Swaps in a minibinder against a Zooshikella ganghwensis acetyltransferase

A helical phenylalanine, with tyrosines close by, marks the site where a 66-residue minibinder meets an acetyltransferase from Zooshikella ganghwensis. Every structure and binding effect described here is computed rather than measured.

Target: MSRLAIFGASGHGKVIADIATKLGKWLEIDFFDDRYPKITKIGPWSIIGNSDSLKEYLGFYSGVIIGIGDNSVRYQKHNLFTSIGAKLVNIIDPSANISSFTCLGTGVVVMPGAVINIGAKISDACIINSNSVVEHDCTLNRSAHLSPGACLAGGVTIGNRSWIGAGSVVRQCITITDDVVIGAGSVVVNNIDESGIYMGTPVTKLKK

Starting binder: SVVSEEEQEEIKIVIKPIMKIIKRILKKLKGKDNPASNKLVTILMAIDFSLKLLLEEDNIDEFLNQ

A model of the two together, with the target as the first chain:
Amino acid sequence: MSRLAIFGASGHGKVIADIATKLGKWLEIDFFDDRYPKITKIGPWSIIGNSDSLKEYLGFYSGVIIGIGDNSVRYQKHNLFTSIGAKLVNIIDPSANISSFTCLGTGVVVMPGAVINIGAKISDACIINSNSVVEHDCTLNRSAHLSPGACLAGGVTIGNRSWIGAGSVVRQCITITDDVVIGAGSVVVNNIDESGIYMGTPVTKLKK
Amino acid sequence: SVVSEEEQEEIKIVIKPIMKIIKRILKKLKGKDNPASNKLVTILMAIDFSLKLLLEEDNIDEFLNQ
């Protein structure tokens, strides 16, 4: 069946459905969300079940993708569906420019205008958002999110579930550990080896 | 309540055969990959799961008011 299941009826899920429509390989796109039946529609698409019903009807879907913006929740759901045999697919906008010499995992979303250069390694469930840049030899670990317009210079490593804020830039050969949030419009010039929220030009750790 | 306990039991007795029919139709549609069949599969999946939720509900009145 040329059917795509999107788990998570969010703004992110809606963007995924729009890209999948542009790709033209999916005859049907169905949403699943654990709020069902309290919510039944998202944009022009129907929400037809929850986690349990997607598990039951998994054999009707040739592709599954998680439409949840939160990095930890997306990673959890990606792993859940992978463990029960779902075909986690990549959804890549036609306008994205991706080198043929890259390594992409599963469940990866690449938004319009994104660039992924030679030698990059993109792990499962990553989001490479609109007009963001992954330069040569970068590594994005599982469920990392590169927000719109964010730019990673060459040889950057991003930890699991870390989130690079919109329009932020990361200097070459920087390592950012797991569970780091970089605020919008920030400049990262030194390694970040402690989880937490950082912002500024250059970034400093945000005090709570 | 809108639905008596006896009526709730009668509703659940009817639901099980309907779900079996839907699952049989879904099985026949599996592998048919055209726009009409795919829309029908979506509709039948939604109906089947809604019926499953109703069958598992202890209080049908509360479920129907959601």

That phenylalanine is the target's Phe60. The binder's second helix lies across it and across target Arg3, Ile48, Tyr57 and Tyr36, with the first helix and connecting loop alongside. Each step alters the parent sequence, meaning the best binder so far. All swaps are in the binder.

Relative to the parent sequence, Leu26→Phe/Phe49→Leu/Leu53→Ile weakens the predicted association. Phe26, in the first helix, adds target Tyr57 to its contact with Phe60, but in the second helix both new side chains lose the target's Tyr36. The salt bridge from binder Lys23 to target Glu56 also goes, as does the hydrogen bond from binder Thr42 to target Asp30.

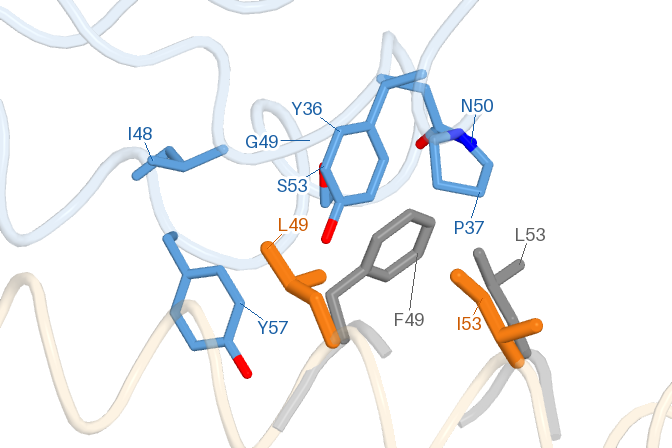
Phe49→Leu/Leu53→Ile near target Tyr36, Pro37 and Tyr57, with old side chains gray, new ones orange and target residues blue. Here and below, any dashes link polar atoms that lie close in one sampled model; some don't hold up in repeat predictions, and the text doesn't count them.

Introducing Asn38→Tyr/Ser50→Val gives a large decline in predicted binding. In the parent's second helix, Asn38 hydrogen-bonds to target Arg3 and Ser50 to target Tyr36. Valine has no hydroxyl to offer, and tyrosine is far larger than asparagine, but the binder cannot be placed reliably enough to show which matters.

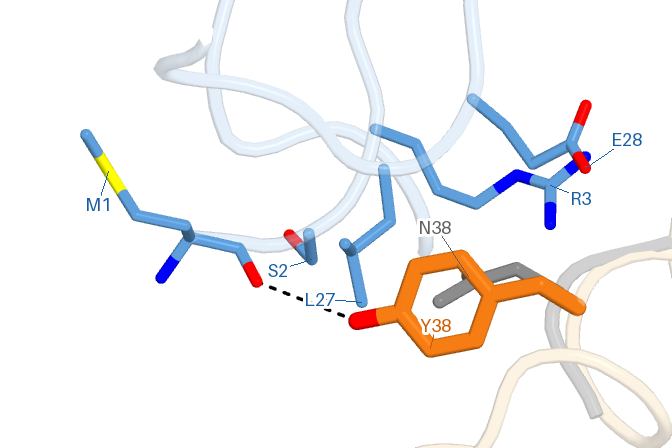
Asn38→Tyr beside target Ser2, Arg3, Leu27 and Glu28.

Next comes Asn38→His/Met45→Ile. It helps modelled binding and becomes the parent sequence. His38 preserves the hydrogen bonds to target Arg3 while its ring reaches Leu27 and Glu28. Ile45, midway along the second helix, meets the same target residues as methionine: Ile48, Tyr57, Phe60 and Tyr61. Wider packing by histidine or a less flexible side chain in this hydrophobic patch could account for the gain.

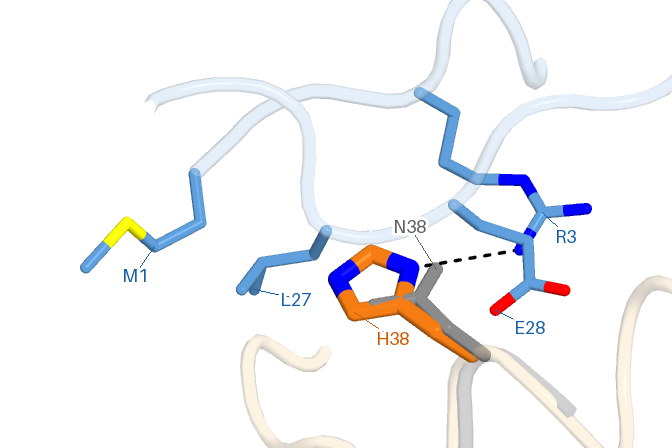
Asn38→His beside target Arg3, Leu27 and Glu28.

Against this new parent, Lys23→Val/Asp48→Tyr greatly weakens the computed association. Valine in the first helix gives up the salt bridge to target Glu56. Tyr48, in the second, removes a negative charge near that glutamate and still touches target Tyr57, but loses aspartate's hydrogen bond to it. Binder Ile45 also slips from target Tyr61. The lost polar bonds may outweigh any relief from repulsion.

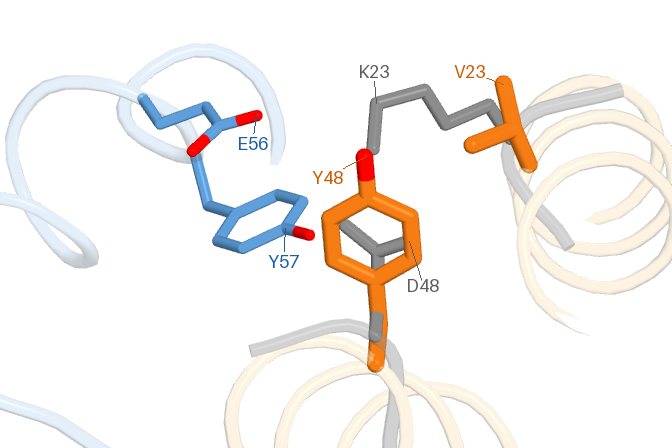
Asp48→Tyr/Lys23→Val near target Glu56 and Tyr57.

With Phe49→Tyr/Lys52→Arg, both in the second helix, predicted binding falls sharply. Tyr49 keeps phenylalanine's packing on target Tyr36, Gly49, Asn50 and Ser53 and adds a hydrogen bond to Asn50. Arg52 retains lysine's salt bridge to target Glu56. The contacts do not explain the loss.

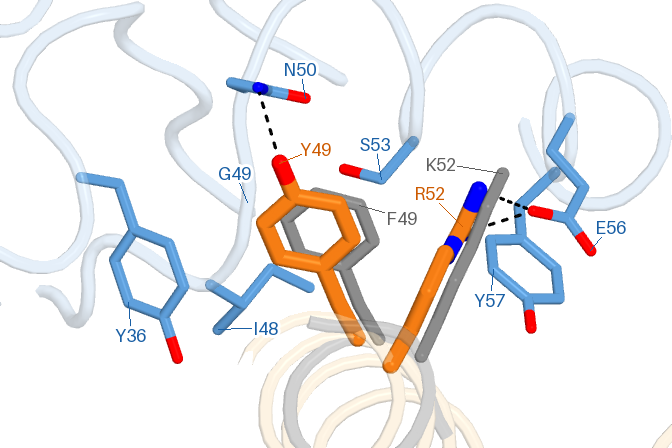
Phe49→Tyr/Lys52→Arg near target Tyr36, Asn50, Ser53 and Glu56.

Consider Lys30→Ser/Val41→Ala/Phe49→Tyr. It badly hurts modelled binding, leaving the binder's position uncertain. In the parent, Lys30 in the loop and Val41 in the second helix both rest on target Phe60, so shortening them plausibly uncovers that ring. Tyr49, shared with the previous step, may also contribute.

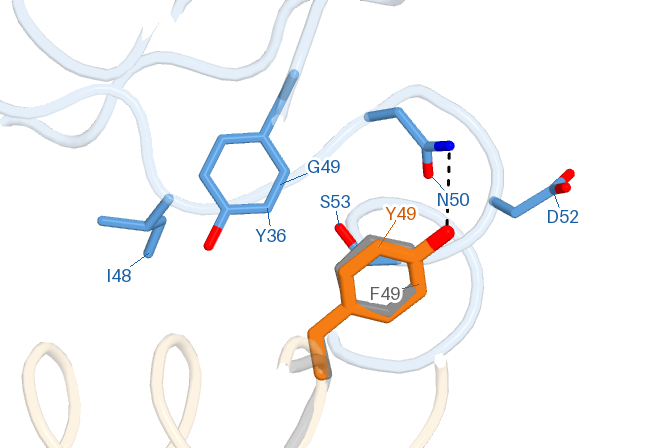
Phe49→Tyr near target Tyr36, Asn50 and Ser53.

Compared with the parent sequence, Asp33→Met/Phe49→Asn/Lys52→Thr weakens the predicted association. Loop position 33 trades target Met1 for Arg3. Asn49 stays against target Tyr36 and forms hydrogen bonds to Ser53 and the backbone of Ile48. Thr52, short and uncharged, loses the salt bridge to target Glu56, a cost that could mask any benefit from the new bonds.

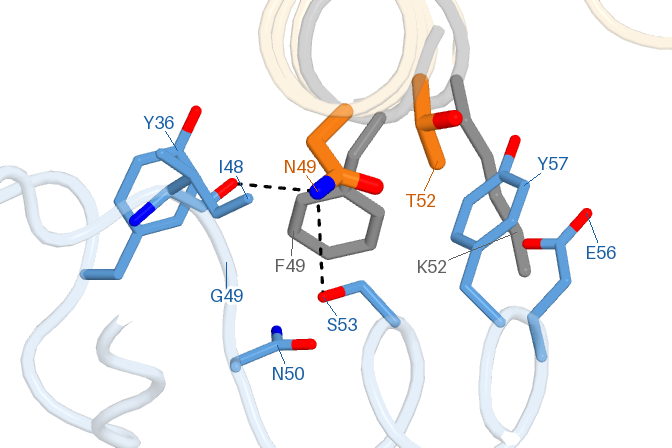
Phe49→Asn/Lys52→Thr near target Tyr36, Ile48, Ser53 and Glu56.

Introducing Leu26→Phe/Ile45→Phe produces a steep decline in computed binding. Both rings keep their predecessors' partners, including target Phe60. However, binder Thr42 loses target Asp30, and binder Ala46 loses target Ile48. The extra bulk may displace the second helix; Thr42 also lost that bond in the earlier design containing Phe26.

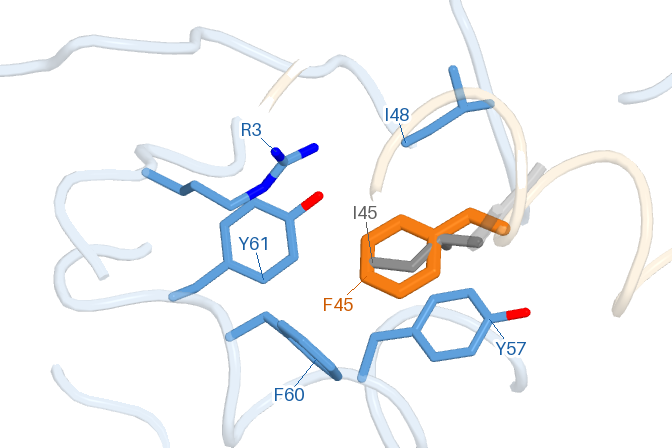
Ile45→Phe among target Ile48, Tyr57, Phe60 and Tyr61.

The next step is Val41→Glu/Leu53→Gln. It severely hurts predicted binding, and no dependable arrangement emerges. The parent's Val41 lies against target Arg3 and Phe60, and its Leu53 against target Pro37. Although glutamate might pair with arginine, a charge beside the phenyl ring is probably costly, and glutamine makes another nonpolar contact polar.

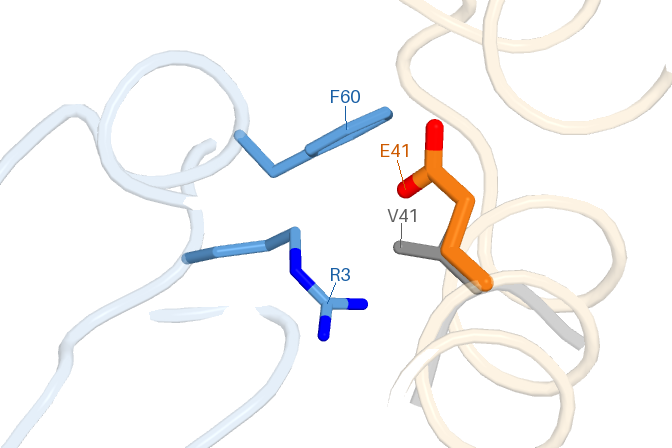
Val41→Glu beside target Arg3 and Phe60.

Relative to the parent sequence, Val41→Trp/Ile45→Val/Leu53→Met greatly weakens the modelled association, again without a trustworthy placement. All three positions remain hydrophobic, so shape is the likelier problem. Tryptophan may not fit valine's space by target Arg3 and Phe60, Val45 offers the central patch less surface, and methionine may sit differently on target Pro37.

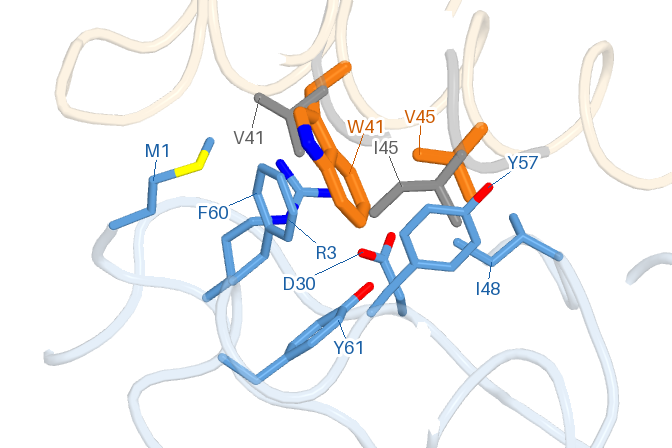
Val41→Trp/Ile45→Val near target Arg3, Ile48, Tyr57 and Phe60.

With Asp33→Ile/Leu53→Gly comes a large drop in predicted binding. Ile33 leaves target Met1 for Phe60, while binder Ile45 loses that ring. Gly53 has no side chain to cover target Pro37, and binder Ser50 loses its hydrogen bond to target Tyr36. The loop may be competing for Phe60, and glycine may loosen the end of the helix.

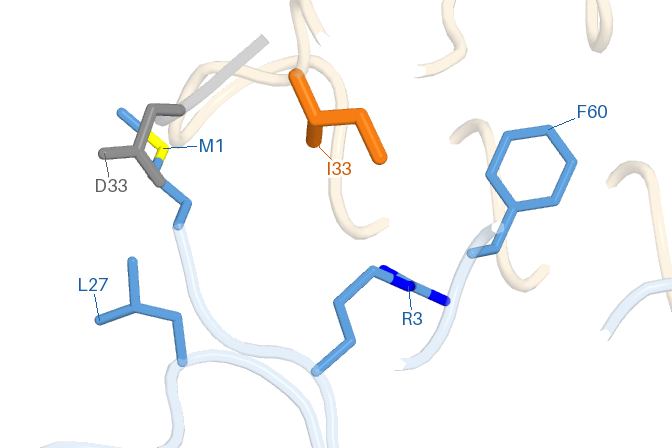
Asp33→Ile near target Met1, Arg3 and Phe60.

Consider Asp48→Leu/Phe49→Ser. It helps computed binding, and both swaps are carried forward. Leu48 gives up the hydrogen bond to target Tyr57 but packs on its ring without placing a like charge near Glu56. Ser49 hydrogen-bonds to target Ser53 and the backbone of Ile48, as asparagine did. Binder Ile45 now reaches target Phe32, and both the Ala46 backbone and Leu53 engage target Tyr36. This suggests that the helix sits closer, although neither swap is tested alone.

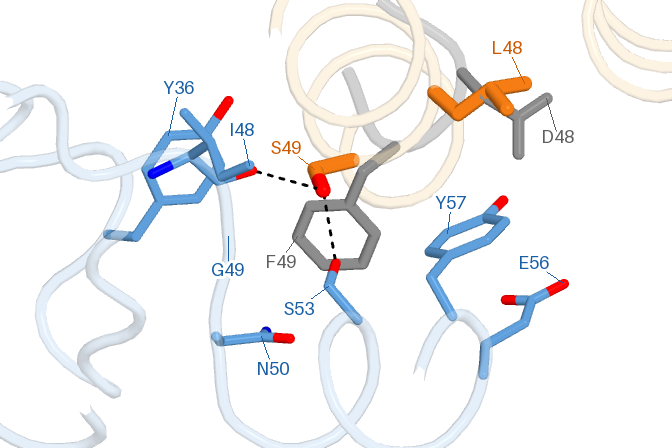
Phe49→Ser/Asp48→Leu near target Tyr36, Ile48, Ser53, Glu56 and Tyr57.

Against the updated parent, the loop pair Lys30→Met/Lys32→Trp leaves the predicted association essentially unaltered and is not kept. Met30 loses target Met1 but covers Gly59 and Phe60 as lysine did, suggesting that the long aliphatic chain matters more than the charge. Lys32 had no stable partner, and tryptophan only grazes target Met1.

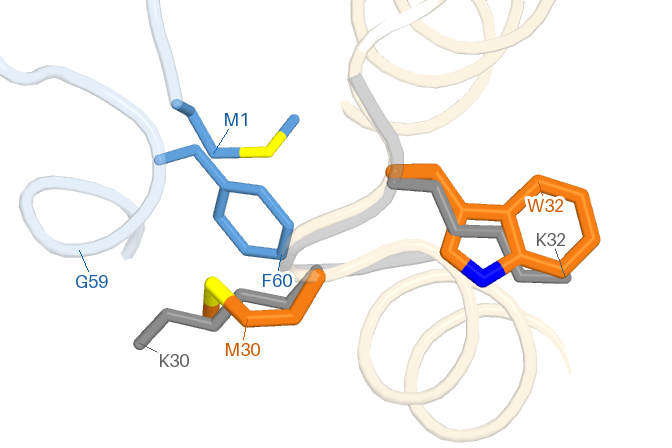
Lys30→Met/Lys32→Trp near target Met1, Gly59 and Phe60.

Introducing His38→Asn/Leu53→Ala gives no appreciable shift in modelled binding, so the parent stands. Asn38 keeps the hydrogen bonds to target Arg3 and touches Leu27 and Glu28. Ala53 loses target Tyr36 but still meets Pro37. Histidine thus appears dispensable here, which hints, without proof, that Ile45 supplied the earlier gain.

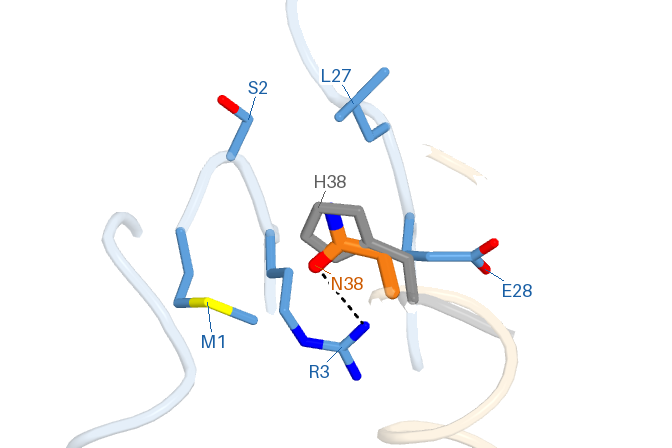
His38→Asn beside target Arg3, Leu27 and Glu28.

Next is His38→Tyr/Ala46→Tyr. It hurts predicted binding. Tyr38 hydrogen-bonds to the backbone of target Ser2 but keeps only the backbone bond to Arg3, losing histidine's other contacts there. Tyr46 adds packing on target Tyr36, yet binder Ile45 loses target Phe60. A large ring at 46 may prop the helix away from the central patch.

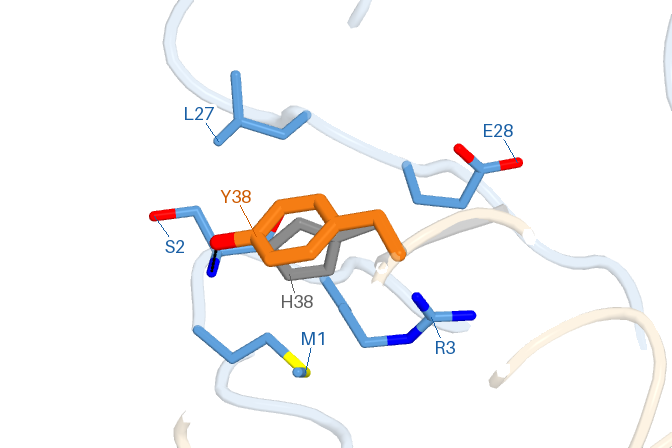
His38→Tyr beside target Ser2, Arg3, Leu27 and Glu28.

Compared with the parent sequence, Ile45→Tyr/Leu48→Thr sharply weakens the computed association and leaves the docking unresolved. Tyrosine brings bulk and a hydroxyl to the hydrophobic patch that isoleucine fills, while threonine offers target Tyr57 less nonpolar surface than leucine. Crowding at 45 would also fit the earlier phenylalanine result.

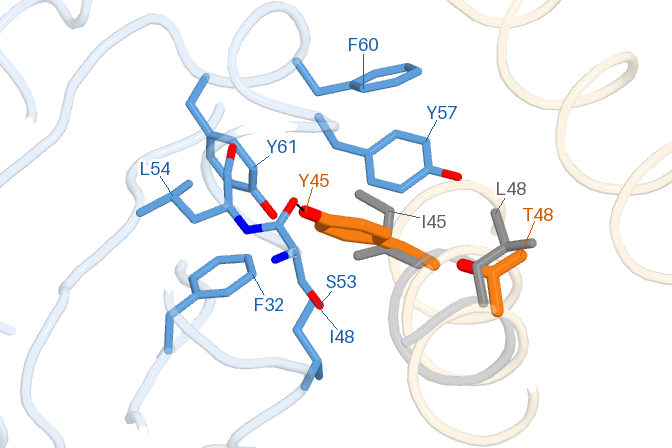
Ile45→Tyr/Leu48→Thr near target Phe32, Ile48, Tyr57 and Phe60.

Introducing Ala46→Gly/Ser50→Tyr/Glu57→Ala improves predicted binding, and this becomes the parent sequence. Gly46 gives up packing on target Ile48 but retains the backbone hydrogen bond to Tyr36. Where Ser50 only brushed target Tyr36, Tyr50 lies against Pro37. Binder loop position 57 has no lasting target contact before or after. Aromatic rings pair well with proline, making Tyr50 a plausible but unisolated source of the gain.

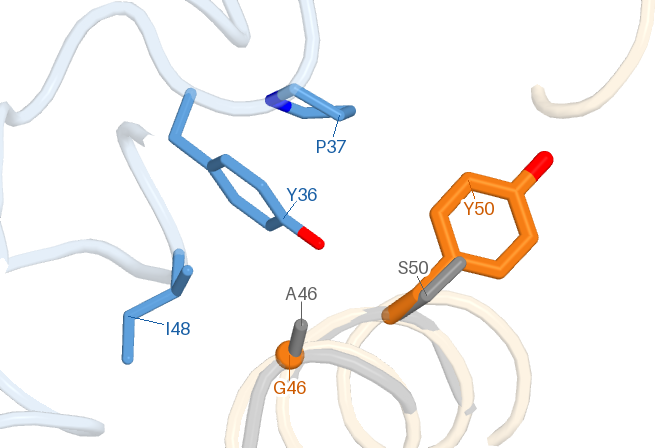
Ala46→Gly/Ser50→Tyr near target Tyr36, Pro37 and Ile48.

Consider Thr42→Ile/Leu48→Val. It greatly hurts modelled binding. In the second helix, Thr42 hydrogen-bonds to target Arg3 and Asp30 and packs on Ile48, whereas isoleucine touches only Glu28. Val48 still meets target Tyr57, but binder Ile45 loses target Tyr61. Removing the hydroxyl from between charged partners probably carries much of the cost, though the shorter valine may share it.

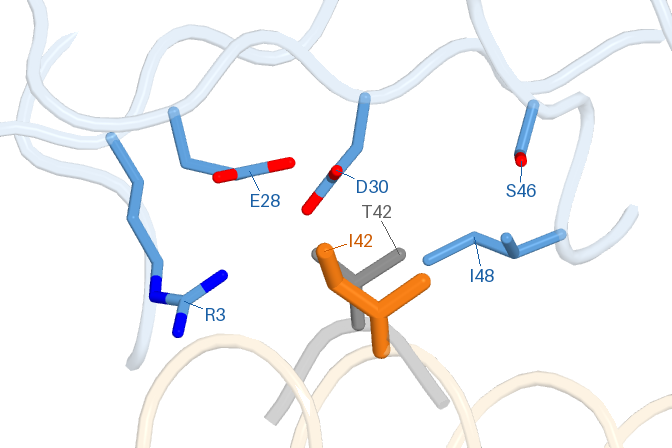
Thr42→Ile near target Arg3, Glu28, Asp30 and Ile48.

The best design overall carries Asn38→His/Met45→Ile/Ala46→Gly/Asp48→Leu/Phe49→Ser/Ser50→Tyr/Glu57→Ala. Its predicted binding is far better than that of the starting binder, and its interface is modelled with confidence.

Final binder: SVVSEEEQEEIKIVIKPIMKIIKRILKKLKGKDNPASHKLVTILIGILSYLKLLLEADNIDEFLNQ

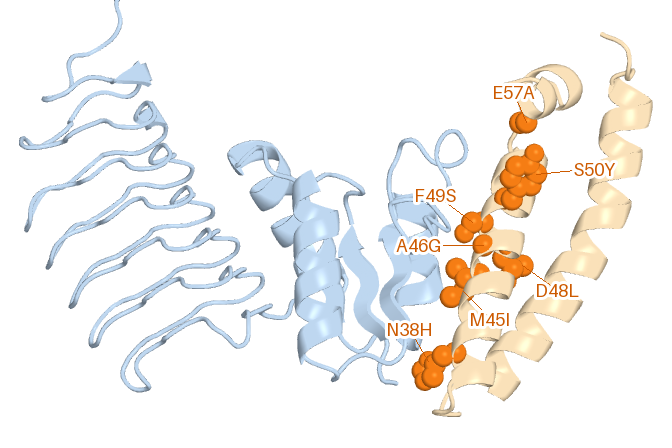
The final complex, with the target pale blue, the binder pale orange and side chains that differ from the start as orange spheres.

The predictions favor a closely fitted second helix with a moderately sized aliphatic center. Binder Ile45 fills the patch formed by target Phe32, Ile48, Tyr57, Phe60 and Tyr61. Around it, the binder needs Val41 and Leu26 against target Phe60, a long chain such as lysine or methionine at 30, and Leu48 against target Tyr57.

At the edges, the predictions favor specific polar partners: histidine or asparagine at binder position 38 for target Arg3, Thr42 for target Arg3 and Asp30, Ser49 for target Ser53 and the Ile48 backbone, and lysines at 23 and 52 for target Glu56. Toward target Tyr36 and Pro37, they favor a very small residue at binder position 46, tyrosine at 50, and leucine or alanine at 53.

They disfavor introducing aromatic rings at binder positions 26, 41, 45, 46 or 48, tyrosine at 38 or 49, and hydrophobic replacements for Asp33. Designs that remove the Thr42 hydroxyl, break a salt bridge to target Glu56 or shorten Leu48 also fare worse. Because every step combines swaps, these preferences are inferences from combinations.